# Tuning a nanobody against a CinA C-terminal domain-containing protein

The starting design was a nanobody modelled with all three CDR loops against a CinA C-terminal domain-containing protein.

Target: MKTYSDIPEIVISKLLTAHRCTISVAESCTGGRIMDKLTNIPGSSDYFMGGVVAYSNEAKIRLLGVDESTLREHGAVSHAVAVEMARGVREKFVTDIGVSTTGIAGPTGGTSTKPVGLVYIGLSTPDFDTAYEFRFDGGRWLIKEHASIVAIQKVIEYLSTK

Starting nanobody: DVQLVESGGGLVQAGGSLRLSCAASGFTFSSRVMYWGRQAPGKGREWVSGIGISGRSTRYASSVKGRFTISRDNAKNTLYLQMNNLKPEDTALYYCATNWYDNAFGRRSPKYWGQGTQVTVSS

The two are predicted to dock like this:
Amino acid sequence: MKTYSDIPEIVISKLLTAHRCTISVAESCTGGRIMDKLTNIPGSSDYFMGGVVAYSNEAKIRLLGVDESTLREHGAVSHAVAVEMARGVREKFVTDIGVSTTGIAGPTGGTSTKPVGLVYIGLSTPDFDTAYEFRFDGGRWLIKEHASIVAIQKVIEYLSTK
Amino acid sequence: DVQLVESGGGLVQAGGSLRLSCAASGFTFSSRVMYWGRQAPGKGREWVSGIGISGRSTRYASSVKGRFTISRDNAKNTLYLQMNNLKPEDTALYYCATNWYDNAFGRRSPKYWGQGTQVTVSS
Repeated sequence: MKTYSDIPEIVISKLLTAHRCTISVAESCTGGRIMDKLTNIPGSSDYFMGGVVAYSNEAKIRLLGVDESTLREHGAVSHAVAVEMARGVREKFVTDIGVSTTGIAGPTGGTSTKPVGLVYIGLSTPDFDTAYEFRFDGGRWLIKEHASIVAIQKVIEYLSTK
Repeated sequence: DVQLVESGGGLVQAGGSLRLSCAASGFTFSSRVMYWGRQAPGKGREWVSGIGISGRSTRYASSVKGRFTISRDNAKNTLYLQMNNLKPEDTALYYCATNWYDNAFGRRSPKYWGQGTQVTVSS
């Protein structure tokens, strides 16, 4: 039986606290859902320093320092841009960990090579910078919700190896 | 493996300046947020300043903002604290650290810190 003790934002709060790690968030397709989930936890200001919703390429460049050539060469929904967003927000908020999302929530905006439901989740840590590719189902709301949960789970996975 | 070694402390008159250094080894310095903290005799640890991985973003405790400047040289694995307009209340053991909460009002210990360098500010 699943209970509230399995809620990702509770689990990440305990891990961030145990490791004395701080986190910042850069969201595109998820629209602020990750930040909302993190702030549901009383005391989250101890580890959550803030974030940016960067819904345009210009915002990714100006607020997160994403390289304009990376956007031109790979598009906003890409491994490279997700990494740059995570690294950029980590620097901007002076945090140990940065996490990012960029993807296509739909119902429109997909192509044959970048379909609706494609989301990259970037993760920048003291040990590595990377991004993870996912294909989520279930329409716009569920794509945004699932991507938000999985982004938190990737941080949990990283911290659990510590 | 994490080693943090501070230097540059000393005795200085009020209004004076000092520059502290922290030599880091045993980890990838350029990928970690770094901090300065201090501890006066008989008092708890105080968070002083923090700096992002590239050195471009900085944070300061209100008690030192405008007087202290944190910086880093990632090529030399070295963290710095330039302290200007020093006051007697700045007297403390100063240490560099990593893995610390800047919003916890300085009440929690960092996970890693050095032995520190003493700064004494006389009237």

Numbering is sequential along each chain, not an antibody scheme. CDR1 lay against the target's R90, V94, T95 and P126, and CDR2 clustered around target E91. CDR3 reached the target's L16–T22 and S45–M49 stretches.

All structures and outcomes here came from computation, with no assay behind them. Each design was made from and compared with the best so far, called the template, and mutated residues always belong to the nanobody.

## 1. Y35→T

Y35 in CDR1 grazed target T22, V94 and D96. The threonine variant was predicted to bind less well. It could not be placed reliably, so the contacts give no explanation, though the ring may have supported the nanobody's own loops.

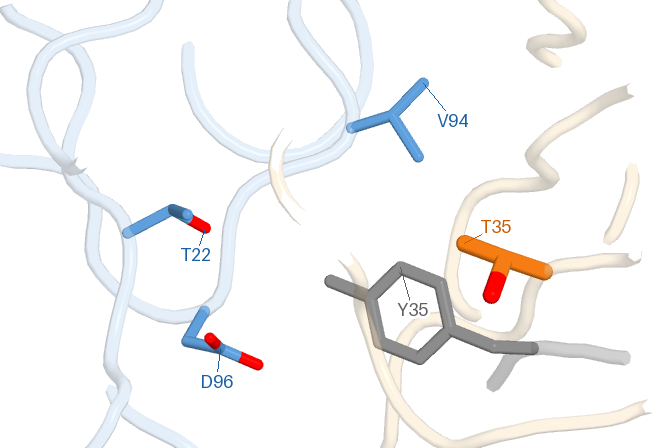
Y35→T near target T22, V94 and D96, with the old side chain gray, the new one orange and target residues blue. Here and below, any dashes link polar atoms that lie close in one sampled model; only those that persist from model to model count as bonds in the text.

## 2. S31→R

S31 in CDR1 rested on target P126 and hydrogen-bonded to its backbone, while its own backbone bonded to target R90. With arginine in place, the model appeared to outbind the template, and this design replaced it.

R31 formed a salt bridge with target D129, bonded to the backbone of T125, P126 and F128, and packed against P126 and F128. That extra reach probably outweighed sitting near the positive R90.

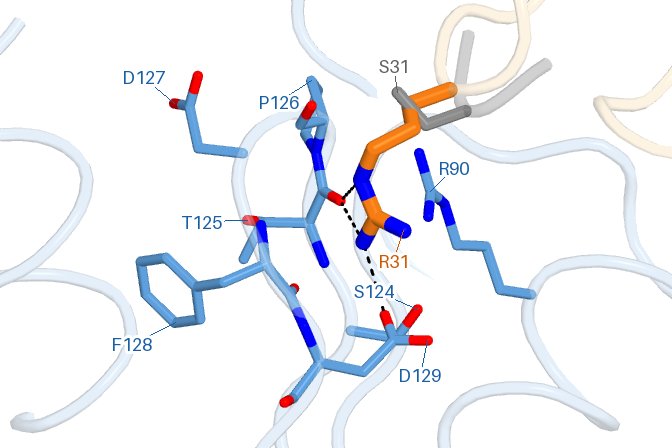
S31→R beside target R90 and S124–D129.

## 3. R108→Q

R108 in CDR3 formed a salt bridge with target D46. With glutamine, predicted affinity fell sharply. No dependable arrangement emerged, but losing the charge that paired with D46 is the likely cause.

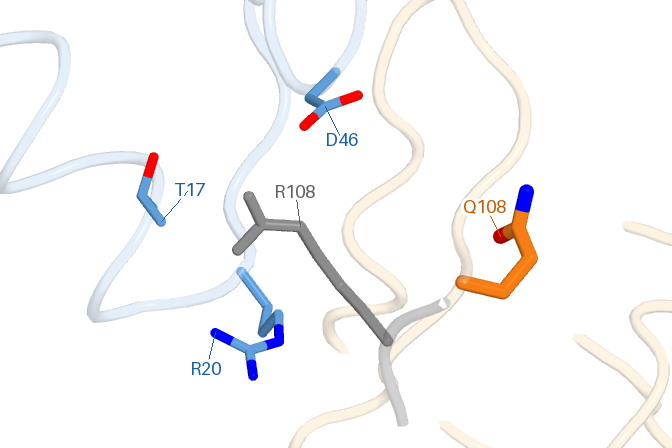
R108→Q laid onto the template's pose, near target T17, R20 and D46.

## 4. G55→A

G55 in CDR2 made only glancing contact with target E91. In predicted binding, the alanine design stood far below the template, and its placement was uncertain. Glycine permits backbone angles that alanine disfavors, so the methyl group may have distorted this turn.

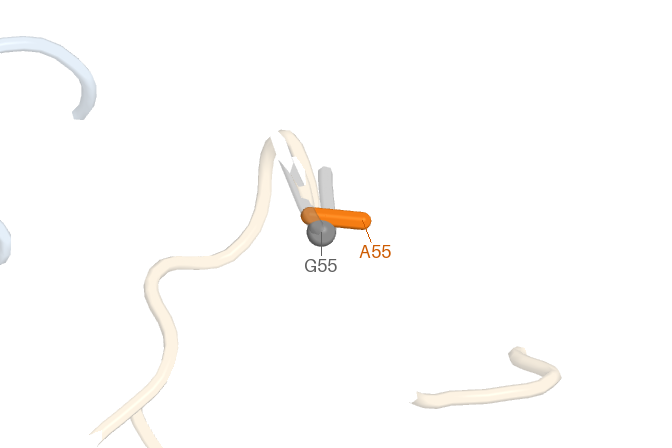
G55→A laid onto the template's pose, with no target residue close enough to draw.

## 5. R31→K

R31 held target D129 and the backbone of T125, P126 and F128. I'd call lysine a predicted loss for binding. K31 kept only the backbone bond to target R90 and the packing on P126. Positive charge alone was apparently insufficient without arginine's broad guanidinium group, which can serve several partners at once.

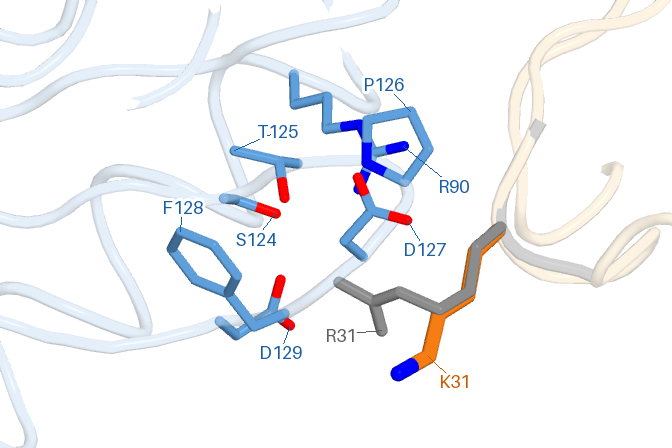
R31→K beside target R90, P126, F128 and D129.

## 6. R32→M and G52→Y

R32 in CDR1 leaned on target P126, and G52 in CDR2 skimmed target E91 and V94. The pair was predicted to leave the nanobody much less able to bind. No convincing complex formed. Tyrosine may have been too bulky for glycine's space, but the two effects cannot be separated.

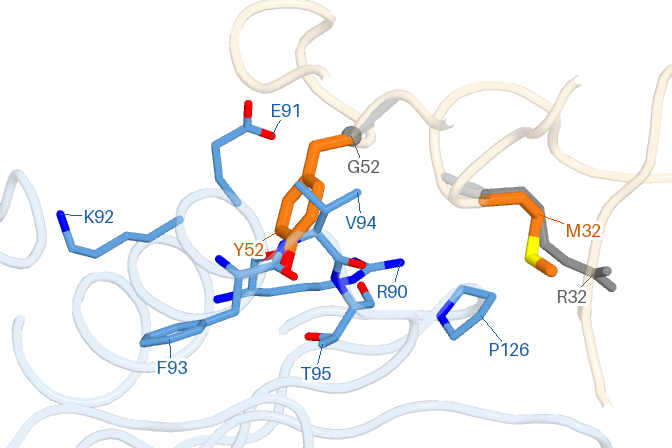
G52→Y and R32→M laid onto the template's pose, near target E91, V94 and P126.

## 7. V33→I

V33 in CDR1 sat against target V94 and T95. With isoleucine in place, the design fell far short of the template in computed binding. Its position on the target was unresolved. Such a cost for one extra carbon suggests a very snug fit.

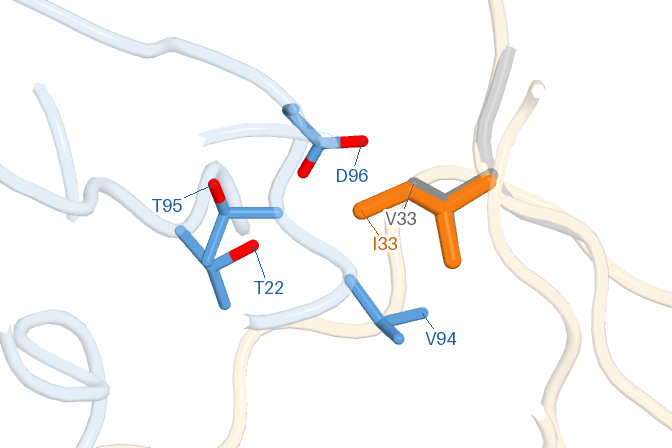
V33→I laid onto the template's pose, near target T22, V94, T95 and D96.

## 8. S54→N and W100→Q

S54 in CDR2 hydrogen-bonded to target E91 through both backbone and side chain, while W100 in CDR3 brushed target R20 and T22. After both mutations, predicted affinity dropped steeply, with no trustworthy structure to inspect. A disturbed grip on E91, lost aromatic support for CDR3, or both could be responsible.

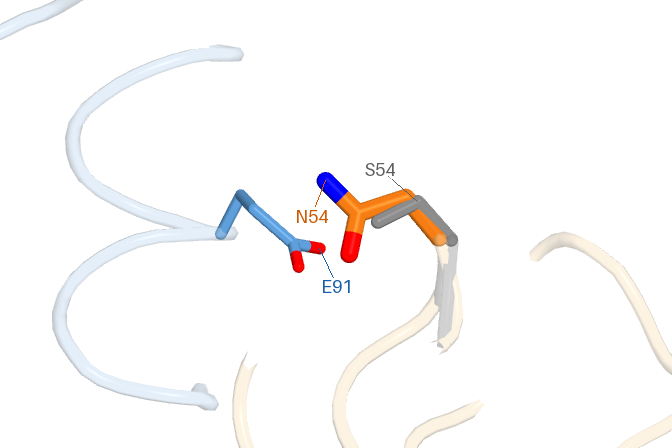
S54→N laid onto the template's pose, beside target E91.

## 9. R31→K and N103→M

R31 engaged the target's T125–D129 stretch, and N103 in CDR3 bonded to the backbone of target S45. This combination underperformed the template in the predictions. K31 again lost the salt bridge and side-chain hydrogen bonds, and M103 found no lasting partner. Lysine alone had already ranked worse, so methionine's share is unclear.

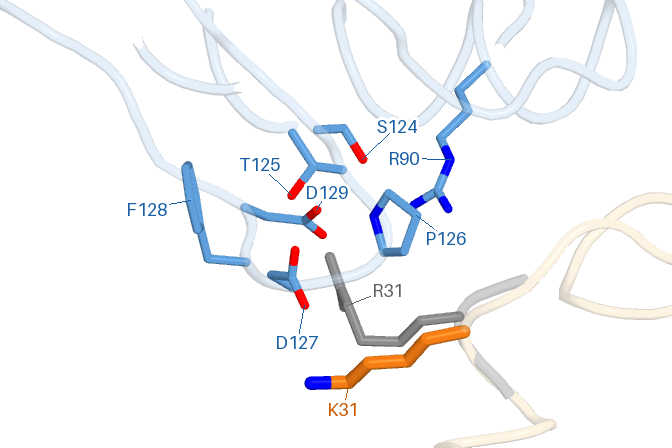
R31→K with target R90 and S124–D129.

## 10. S57→M and S109→V

S57 in CDR2 packed against and hydrogen-bonded to target E91, and the backbone of S109 in CDR3 bonded to target R20. I'd call the pair neutral for predicted binding, and the template stayed.

M57 traded the hydrogen bonds for packing on target E91 and K92, while V109 kept its backbone bond. The packing may have compensated, although opposing effects of the two mutations could also have cancelled.

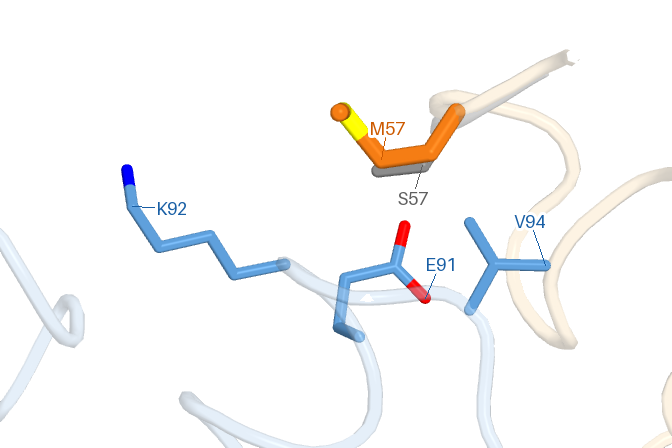
S57→M near target E91, K92 and V94.

## 11. S109→Q

S109 bonded to target R20 through its backbone. The glutamine variant was expected to bind far less well. Q109 had no persistent target contact, and the nanobody's N103 also lost its bond to target S45. Since compact valine had preserved the R20 bond, a longer side chain may have displaced part of CDR3.

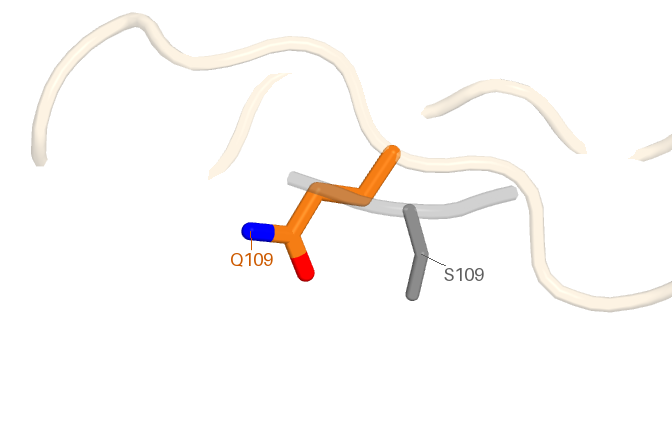
S109→Q with the old nanobody laid onto the new pose and no target residue close enough to draw.

## 12. R31→G

R31 paired with target D129 and lay across P126 and F128. With glycine there, the model appeared to bind more weakly than the template. Only the backbone bond to target R90 survived, supporting the idea that arginine's advantage came from its side-chain contacts.

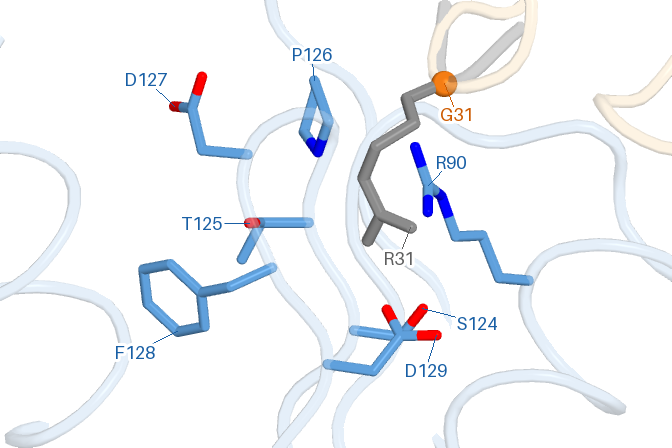
R31→G beside target R90, P126, F128 and D129.

## 13. S57→Q and Y101→F

S57 hydrogen-bonded to target E91. In the template, Y101 of CDR3 bonded to the backbone of target L16 and T17 and pressed against R20 and D46. With both mutations, predicted affinity increased, and this became the template.

Q57 packed against target E91 and V94, and F101 nestled among target T17, R20, C21, T22, D46 and Y47, as tyrosine had in the starting design. Both positions gave up their hydrogen bonds, and the nanobody's S54 lost its backbone bond to E91. Packing seems to have mattered more than those bonds, but neither mutation can take sole credit.

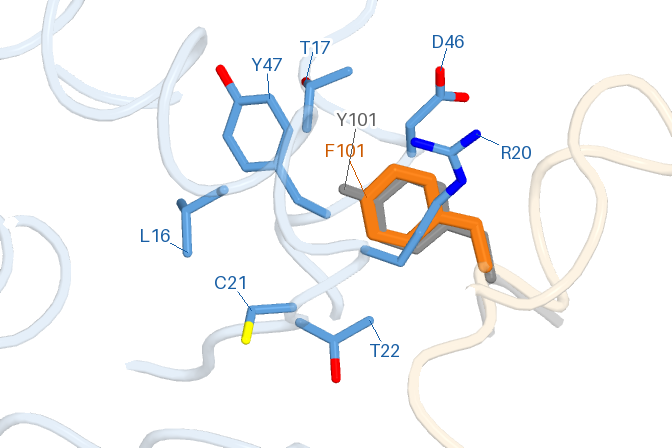
Y101→F among target L16, T17, R20, C21, T22, D46 and Y47.

## 14. R107→E and S109→Y

R107 in CDR3 lay at the edge of contact with target D46, and S109 bonded to target R20. The design ranked far behind the template in predicted binding and could not be positioned with confidence. Glutamate may have repelled D46, and tyrosine may have been too large at 109, but neither was tested alone.

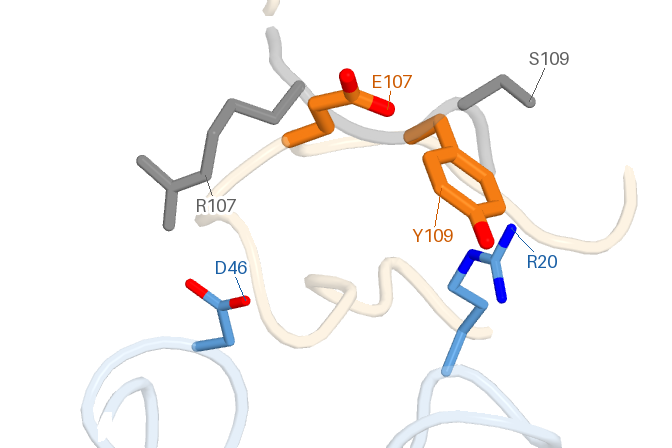
S109→Y and R107→E laid onto the template's pose, near target R20 and D46.

## 15. R31→S and R56→W

R31 gripped the target's T125–D129 stretch, and R56 in CDR2 formed a salt bridge with target E91. I'd call this pair a heavy predicted loss.

The nanobody shifted on the target. S31 returned to its original contacts with target R90 and P126, and W56 hardly reached E91. Removing salt bridges from two loops together plausibly explains the size of the drop.

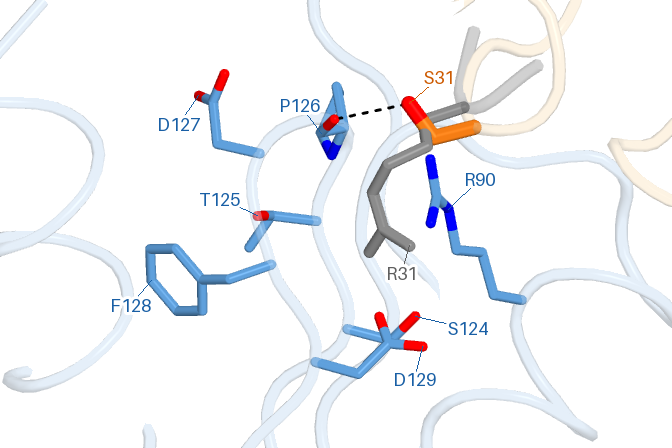
R31→S beside target R90, P126 and D129.

## 16. D102→P

D102 in CDR3 only brushed target M49. The proline variant was predicted to bind better and became the template.

P102 itself just grazed target T22 and M49. Elsewhere, the nanobody's R59 gained a bond to the backbone of target K92 and packing on V94, while N103 lost its packing on target M49. The local contacts explain little, but proline may have stiffened the loop or removed a poorly placed charge.

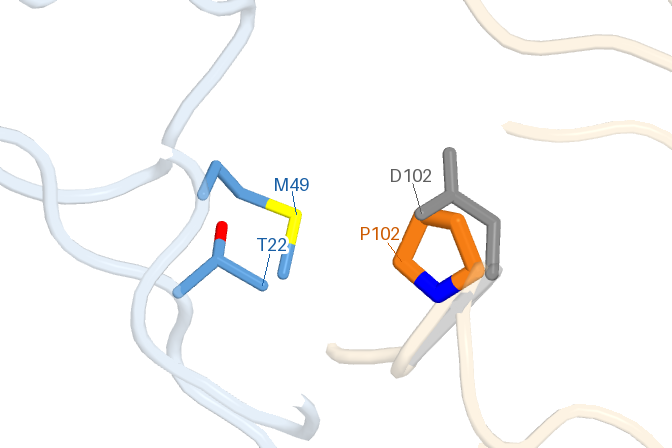
D102→P near target T22 and M49.

## 17. I53→L and F101→P

I53 in CDR2 rested on target R90, and F101 filled the patch between target T17–T22 and D46–Y47. With both mutations in place, modelled binding fell below the template's.

L53 kept its packing and added a backbone bond to target E91, but P101 reached only target R20 and T22. The nanobody's R59 lost its hold on target K92 and V94, and W100 lost a backbone bond with target R20. The missing ring is a plausible cause, though it was not isolated.

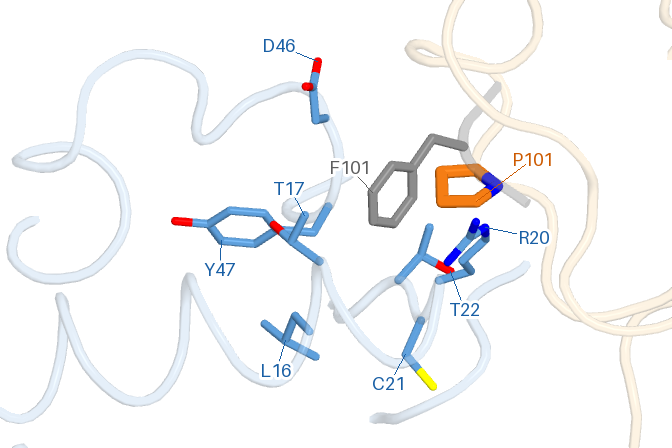
F101→P among target T17, R20, T22, D46 and Y47.

## 18. V33→H

V33 packed against target V94 and T95. As a result of the histidine mutation, predicted affinity decreased greatly.

H33 kept that packing and added a bond to the backbone of T95. However, the nanobody's I53 lost its packing on target R90, and R59 lost its contacts with target K92 and V94. As with isoleucine, extra bulk probably did not fit, here at the expense of CDR2.

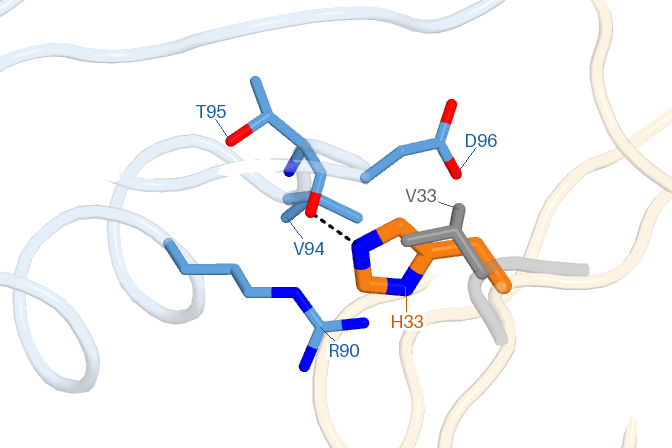
V33→H near target R90, V94, T95 and D96.

## The best design and what this target wants

Design 16 was the best overall, carrying S31→R, S57→Q, Y101→F and D102→P. Its predicted binding was far better than the start's, and its interface was modelled with confidence.

Final nanobody: DVQLVESGGGLVQAGGSLRLSCAASGFTFSRRVMYWGRQAPGKGREWVSGIGISGRQTRYASSVKGRFTISRDNAKNTLYLQMNNLKPEDTALYYCATNWFPNAFGRRSPKYWGQGTQVTVSS

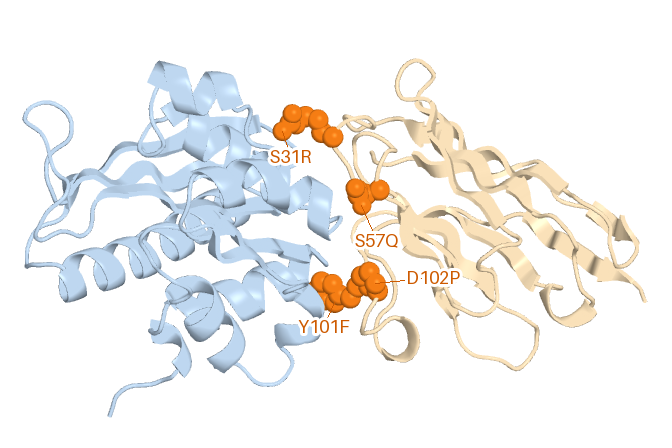
The final complex, with the target pale blue, the nanobody pale orange and side chains that differ from the start as orange spheres.

In CDR1, the predictions favored arginine at 31, reaching target D129 and the nearby backbone, over lysine, serine or glycine. At 33 they favored compact valine against target V94 and T95.

In CDR2, the favored arrangement kept glycine at 55, with S54 bonding to target E91 and I53, Q57 and R59 packing along target R90–V94.

In CDR3, it had an aromatic ring at 101, proline at 102 and positive charge facing target D46, especially R108. A small residue at 109 preserved the backbone bond to target R20. F101 and Q57 were supported only as a pair.

The predictions argued against enlarging 33 or 55, putting a long side chain at 109, or removing the arginines at 31 and 108. A new hydrogen bond was no guarantee of better predicted binding when neighboring loops lost their contacts.